Side-chain swaps in a nanobody against a plasmid stabilization protein

The surface this nanobody covers is mostly helix, with a short stretch of strand and some loop at its edges, and it mixes charged side chains with leucines, valines and aromatic rings. It belongs to a plasmid stabilization protein from the candidate phyla of Bacteria.

The target sequence is: MKVVFHKNFKKQYKKLRKKQQDKFNEQLTVFLENPFSLLLGSHPLQGRYDGCRSINVGGDLRAIYEMAEKDVAYFIAIDTHSKLYSS

The starting nanobody, 123 residues long, is: EVQLLESGGGEVQPGGSLRLSCAASGFAVSSGAMSWYRQAPGKQREWVSTILSDGSTYYAESVKGRFTISRDNAKNTLYLQMSSLRAEDTAVYYCARVVFNILSGPGYGIIVWGQGTLVTVKP

Folding the sequences together gives this model.
């Protein structure tokens, strides 16, 4: 499993508090071991993020990725649930 | 500098027990995920167990019910308690921490490994 980060993801990650960044890094470790671990709360998305999946990061924070190839996960966004889905 | 030093390996009979230790420096073992991996001769390194910062624990199916991961925050040490050992558990065991550098360059993680400690379960 290989992970790649979109420019938008990096921008949003940079705005997170250090504790939130650390929690994402922890969840990413779990993701690399098993991307469908129950710890991640992974589920498919529809609408704006059709073709993508969400994983839980902690509290209201979610990370959004899509499988770019068989073994490549492409992380595109990270933000609170309310900001990701408010519209 | 993140450093990890494994110890506690040795020879045991089938059904025996061992406790592995991993002394950490340069970070707190409680600050993120810590894992054990193992590598048997001629095989790829495989995941064994992970403990999260909140204390939640997870195990590979092959070791579930036999191995227990734990930590001692005061000693900054990670443990793997192994019981009911089998010949297929023979491997070099490594503790590991992934360090992510998401903002530098293309953004990637590096795995910091210990030197490994050999566990041999006699046939």
């Amino acid at each position: 499993m290989k992970v790649v980060f979109h420019k938008n993801f990096k921008k949003q990650y940079k705005k997170l508090r250090k504790k939130q960044q650390d929690k994402f890094n922890e969840q990413l470790t779990v993701f690399l071991e098993n991307p469908f671990s129950l710890l991640l709360g992974s589920h498919p998305l529809q609408g704006r993020y059709d073709g993508c999946r969400s994983i839980n990061v902690g509290g209201d924070l979610r990370a959004i990725y899509e499988m770019a190839e068989k073994d490549v996960a492409y992380f595109i966004a990270i933000d609170t649930h309310s900001k990701l889905y408010s519209s | 500098e993140v450093q990890l030093l494994e110890s506690g390996g040795g020879e045991v009979q089938p059904g025996g027990s061992l406790r592995l230790s991993c002394a950490a420096s340069g970070f707190a073992v409680s600050s993120g995920a810590m894992s054990w991996y193992r590598q048997a001769p001629g095989k790829q390194r495989e995941w064994v167990s992970t403990i999260l910062s909140d204390g939640s624990t997870y195990y590979a199916e092959s070791v579930k019910g036999r191995f227990t991961i734990s930590r001692d925050n005061a000693k900054n040490t990670l443990y793997l308690q192994m019981s009911s050992l089998r010949a297929e558990d023979t491997a070099v065991y490594y503790c590991a921490r992934v360090v992510f550098n998401i903002l530098s360059g293309p953004g990637y993680g590096i795995i910091v490994w210990g030197q490994g400690t050999l566990v041999t379960v006699k046939p």

Residues are numbered sequentially along each chain, not by an antibody scheme. Every structure and binding outcome here is a computed prediction, with no experimental measurement behind it. Each trial makes one swap in the parent, meaning the best design so far, and is judged against it. The swaps fall in the binder's three recognition loops, CDR1, CDR2 and CDR3. At the outset, the nanobody has no reliable placement on the target.

The first trial is F100E in CDR3, and its predicted outcome for engagement of the target is a loss. An aromatic ring gives way to a negatively charged side chain. Neither version settles into a trustworthy pose, so no contact explains the drop.

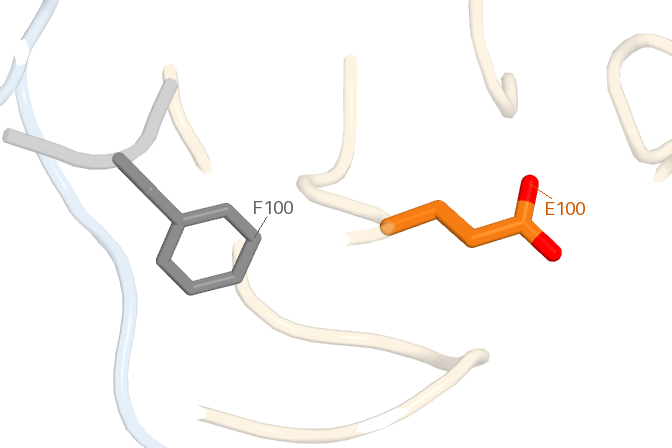
F100E, with the old binder laid onto the new pose, in the close-up colours of gray for the old side chain, orange for the new and blue for target residues, none of which is near enough to draw here. These views use one predicted model apiece and draw its polar contacts as dashes; the description keeps to bonds found in a majority of the models.

Following S35V in CDR1, predicted binding is essentially unaltered. The serine has no dependable contacts to compare, and the more hydrophobic valine only grazes the target's T29. The parent keeps S35.

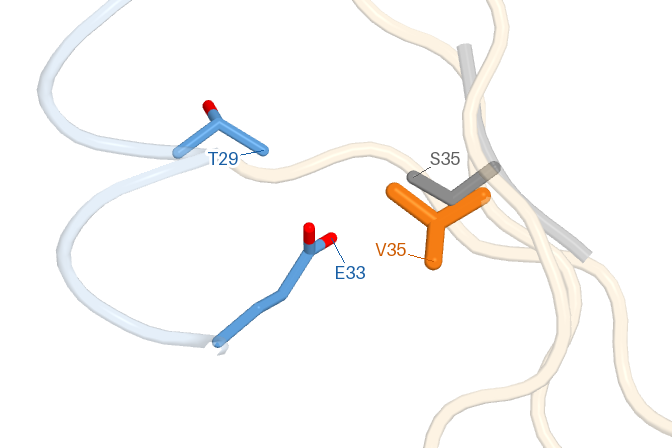
S35V, shown with target residues T29 and E33.

The variant with L52I in CDR2 is modelled to bind about as tightly as the parent. This swap moves a branch within a hydrophobic side chain of the same size, and the binder's position is uncertain both before and after.

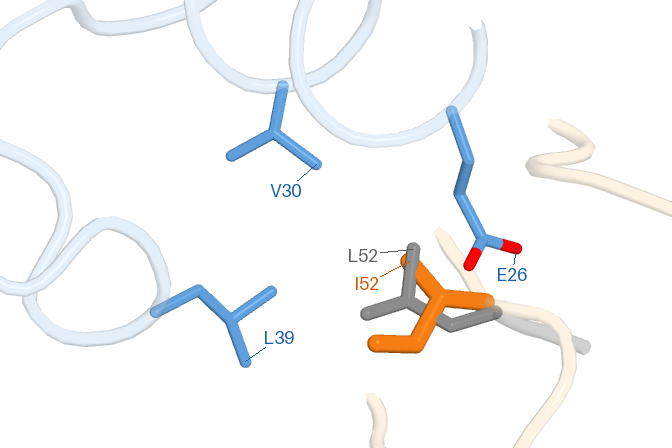
L52I, shown with target residues E26, V30 and L39.

Computed binding strength for G107E, in CDR3, seems level with the parent. Replacing a flexible glycine with glutamate adds bulk and charge, but still yields no dependable interface to interpret.

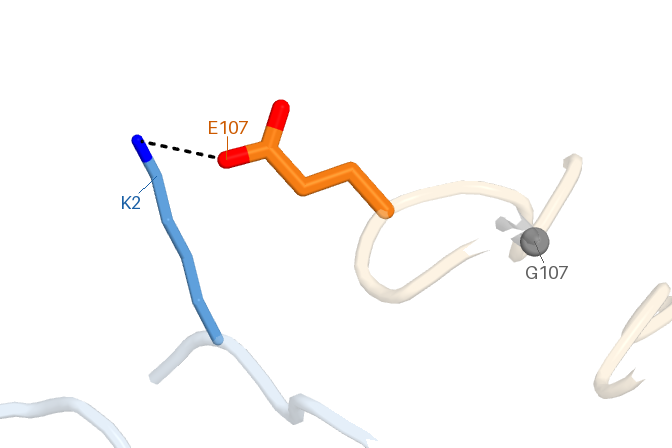
G107E and the target's K2, with the old binder laid onto the new pose.

For F100T, the predicted outcome is a loss of engagement. Again, neither pose is firm enough to supply an explanation. Since small, neutral threonine and charged glutamate both fall short of phenylalanine, a reasonable inference is that position 100 prefers a large hydrophobic side chain.

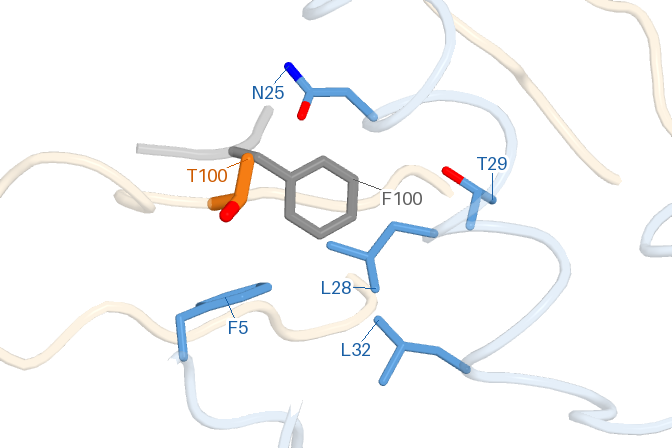
F100T, shown with target residues F5, N25, L28, T29 and L32.

Following L52K, modelled binding is reduced. Lysine puts a positive charge where CDR2 had a plain hydrocarbon, but with the binder's placement unresolved, the cause of the loss stays open. The starting design remains the parent.

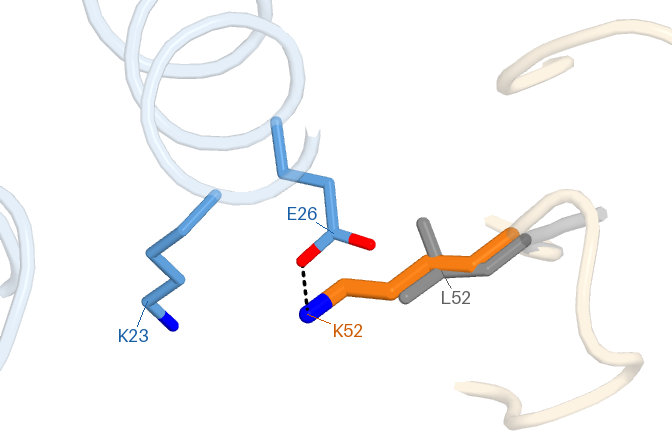
L52K and the target's K23 and E26, with the old binder laid onto the new pose.

The variant with V98R, at the base of CDR3, is predicted to bind far more tightly than the parent. Where the valine design has no settled position, R98 lies against the target's L32 and forms a salt bridge with its E33. Arginine suits these neighbouring helix residues: its long carbon stem can rest on the leucine while its positive tip meets the glutamate. Valine has neither the reach nor the charge, so this pairing plausibly anchors the binder. V98R is carried forward.

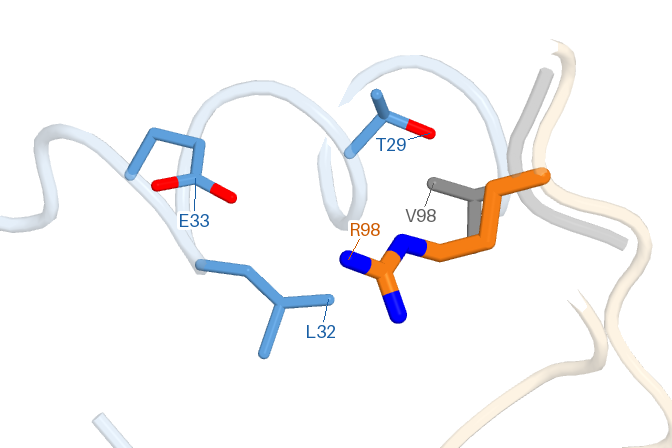
V98R, shown with target residues T29, L32 and E33.

Predicted binding strength for Y108N, further along CDR3, seems higher than for the parent. The tyrosine makes no consistent contact with the target, whereas N108 hydrogen bonds to the backbone of the target's M1 and V3 and sits against its L32. An asparagine amide can both donate and accept hydrogen bonds, which probably makes it a good match for the exposed backbone at the start of the target chain. Y108N joins V98R in the parent.

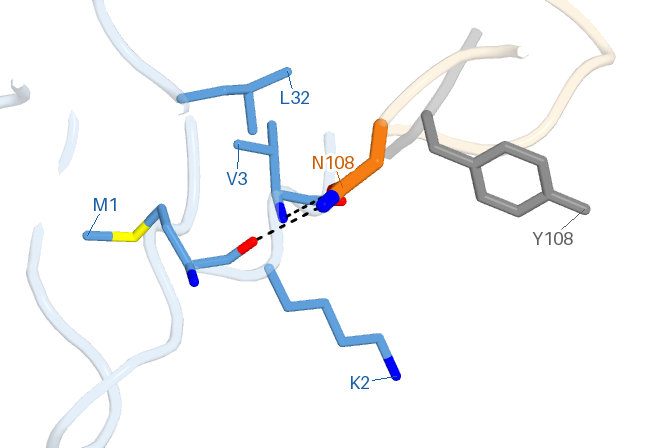
Y108N, shown with target residues M1, K2, V3 and L32.

The computed outcome of R98I is a loss of engagement. The salt bridge to the target's E33 disappears, and isoleucine only brushes its T29 and L32. The effects spread: the binder's A33, D54 and F100 lose their contacts with the target's E26, K23 and T29, respectively. The binder's I102 picks up the target's F9 and F24, and N108 picks up its K2, without making up the difference. Isoleucine, like valine, is short, branched and uncharged, which supports the idea that this position needs length and positive charge. R98 stays.

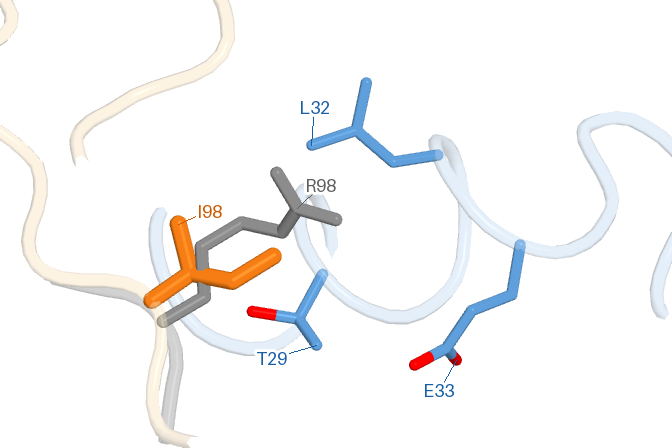
R98I, shown with target residues T29, L32 and E33.

Following Y58A in CDR2, predicted binding is enhanced. The tyrosine ring rests on the target's V30 and L39, while alanine makes only glancing contact with its S37 and L39. Meanwhile the binder's L52 gains contact with L39, and its L103 loses contact with the target's Y13. One reading is that removing the ring lets CDR2 settle more comfortably, so a side chain can touch the target and still be a hindrance. Y58A becomes part of the parent.

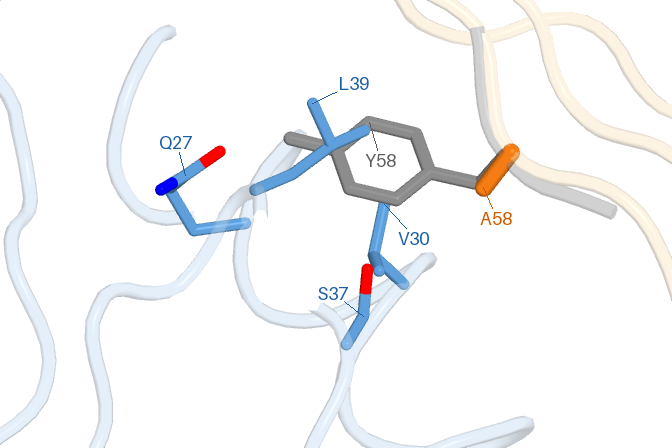
Y58A, shown with target residues Q27, V30, S37 and L39.

The A58F variant is expected to bind less tightly than the parent. Phenylalanine recreates much of the tyrosine arrangement: the ring lies on the target's V30 and L39, the binder's L52 loses L39, and its L103 regains Y13. The binder's W47 also meets the target's N34. Both aromatic residues trail alanine, which points to the bulk of the ring, more than tyrosine's hydroxyl, as the likely problem. A58 stays.

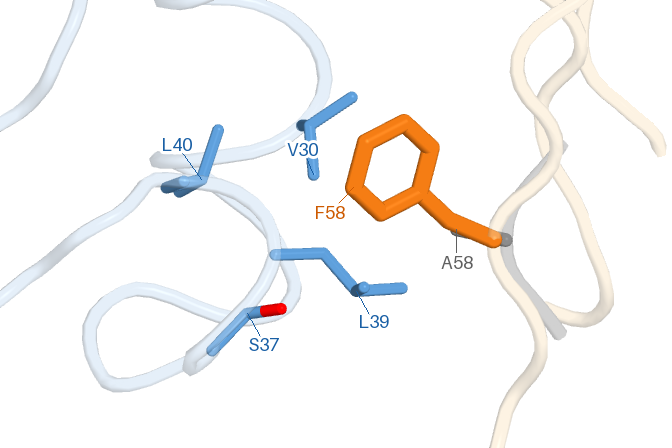
A58F, shown with target residues V30, S37, L39 and L40.

Modelled binding strength for L103D, in CDR3, seems far lower than for the parent. Leucine nestles against the target's K10 and K14, and its backbone hydrogen bonds to K10. Aspartate keeps only a faint touch on K14. An acid might look like a natural partner for lysines, but much of a lysine side chain is hydrocarbon, and that is probably the part leucine uses. A short, charged side chain is poorly suited to covering it.

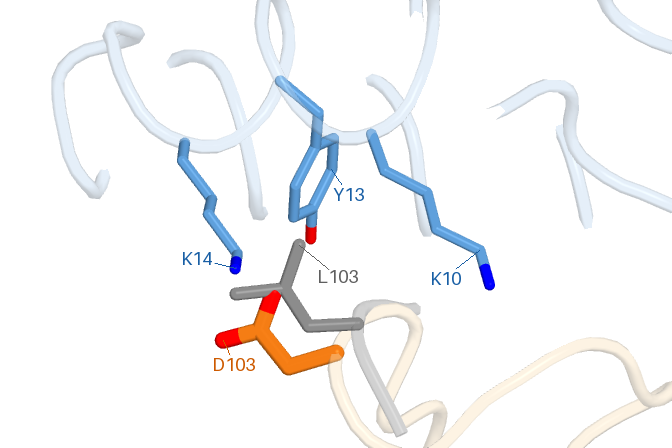
L103D, shown with target residues K10, Y13 and K14.

For L52N, the predicted outcome is a large loss of engagement. In the parent, L52 spans the target's E26, V30 and L39. Asparagine stays against E26 and adds a hydrogen bond to the target's Q27, but gives up V30 and L39. The binder's S56 and A58 now lean on L39, and its W47 on the target's N34. These additions apparently cannot replace leucine's cover of the hydrophobic patch.

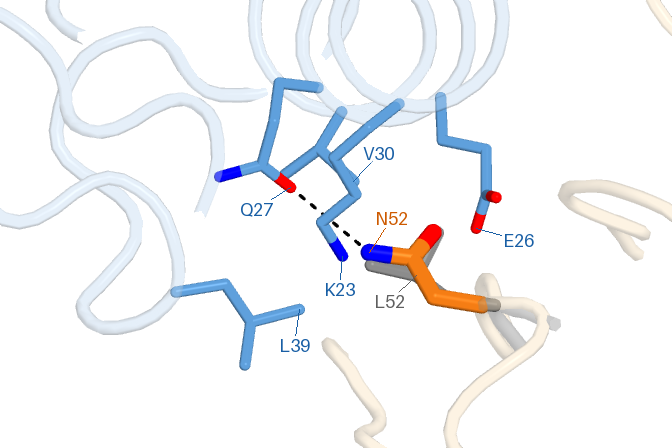
L52N, shown with target residues K23, E26, Q27, V30 and L39.

Following S53Y in CDR2, computed binding is reduced. Serine hydrogen bonds to the target's E26 through both its backbone and its hydroxyl, and tyrosine keeps only the backbone bond. The binder's A33 also loses its packing against E26, and its D54 loses the salt bridge to K23, although its S56 gains L39. Tyrosine has a hydroxyl too, but likely holds it too far out to do serine's job.

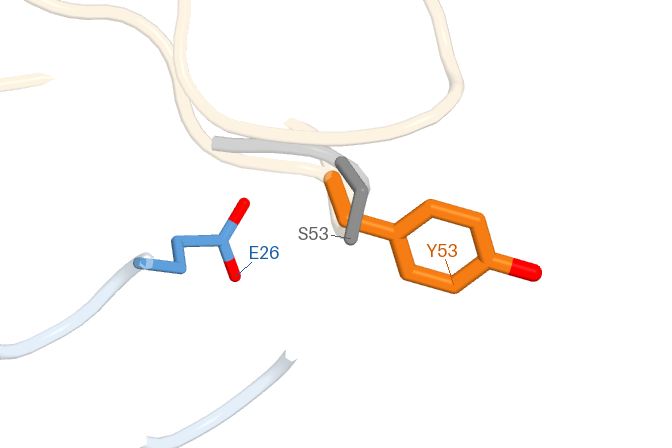
S53Y, shown with target residue E26.

L52K, now made in the parent carrying V98R, Y108N and Y58A, gives a variant predicted to bind about as tightly as that parent. Lysine keeps leucine's contacts with the target's E26 and V30 and adds a hydrogen bond to Q27. Contact with the target's L39 passes to the binder's S56, and the salt bridge from the binder's D54 to K23 is lost. Asparagine also bonds to Q27 but misses V30, so lysine's longer carbon stem may be what separates them. The same swap is a predicted loss in the starting design, a reminder that its effect depends on the rest of the binder. The parent keeps L52.

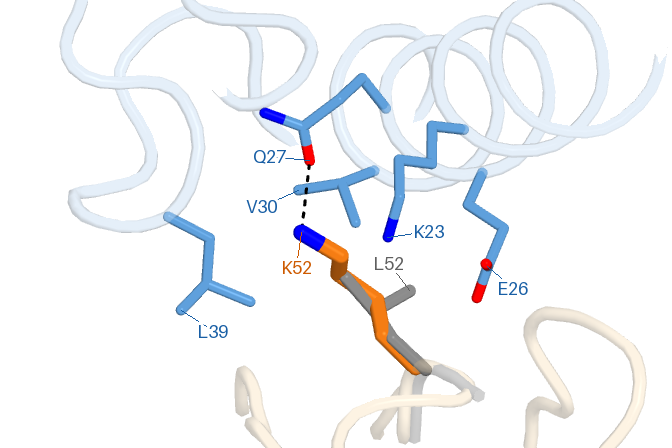
L52K, shown with target residues K23, E26, Q27, V30 and L39.

Predicted binding strength for G32H, in CDR1, seems level with the parent. Glycine and histidine both just skim the target's E26, and a new contact between the binder's S56 and the target's L39 brings no clear benefit. There appears to be room for the ring but little for it to do, and G32 stays.

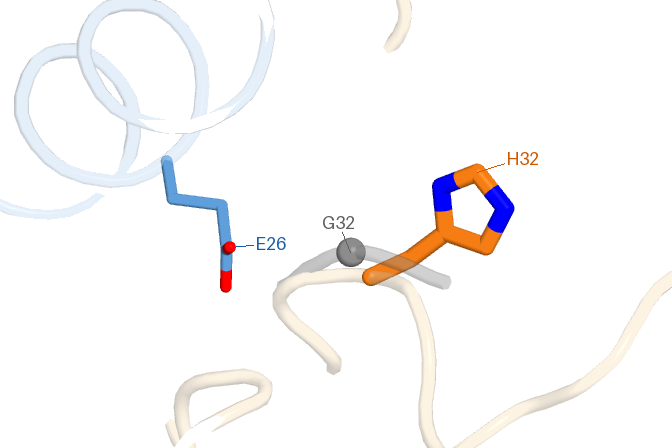
G32H, shown with target residue E26.

The best design overall carries Y58A, V98R and Y108N. It is predicted to bind far better than the starting nanobody, and its interface is modelled with confidence.

Its sequence is: EVQLLESGGGEVQPGGSLRLSCAASGFAVSSGAMSWYRQAPGKQREWVSTILSDGSTAYAESVKGRFTISRDNAKNTLYLQMSSLRAEDTAVYYCARRVFNILSGPGNGIIVWGQGTLVTVKP

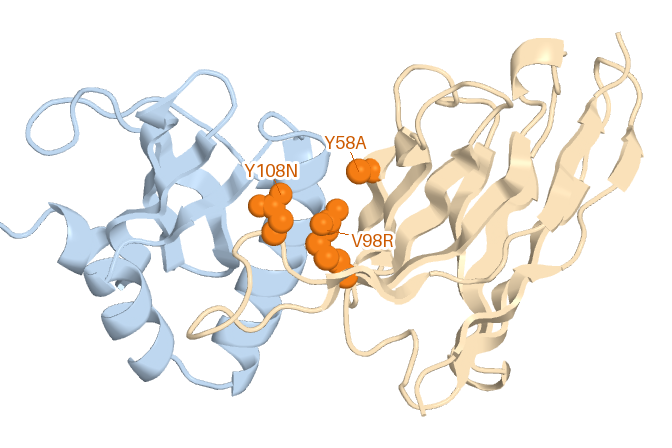
The whole final complex, with the target in pale blue, the binder in pale orange and the side chains that differ from the start as orange spheres.

Against this target, the predictions favor a long, positive side chain at binder position 98, where arginine meets the target's L32 and E33. Elsewhere in CDR3, they favor asparagine at 108 for the backbone of the target's M1 and V3, phenylalanine at 100 against its N25, L28 and L32, and leucine at 103 along its K10 and K14. In CDR2, they favor enough hydrocarbon at 52 to reach the target's V30, a small hydroxyl at 53 for its E26, and a small side chain at 58. The modelled interface also includes binder A33 on the target's E26 and T29, framework residues Y37 and W47 on its E33, and binder I102 on its F5 and Y13, though no swap tests these.

The choices the predictions disfavor are short hydrophobic residues at 98, aromatic rings at 58, tyrosine at 53 or 108, and glutamate or threonine at 100. Most of all, they argue against trading the leucines at 52 and 103 for short polar or acidic side chains, even where a hydrogen bond or an opposite charge appears to be on offer.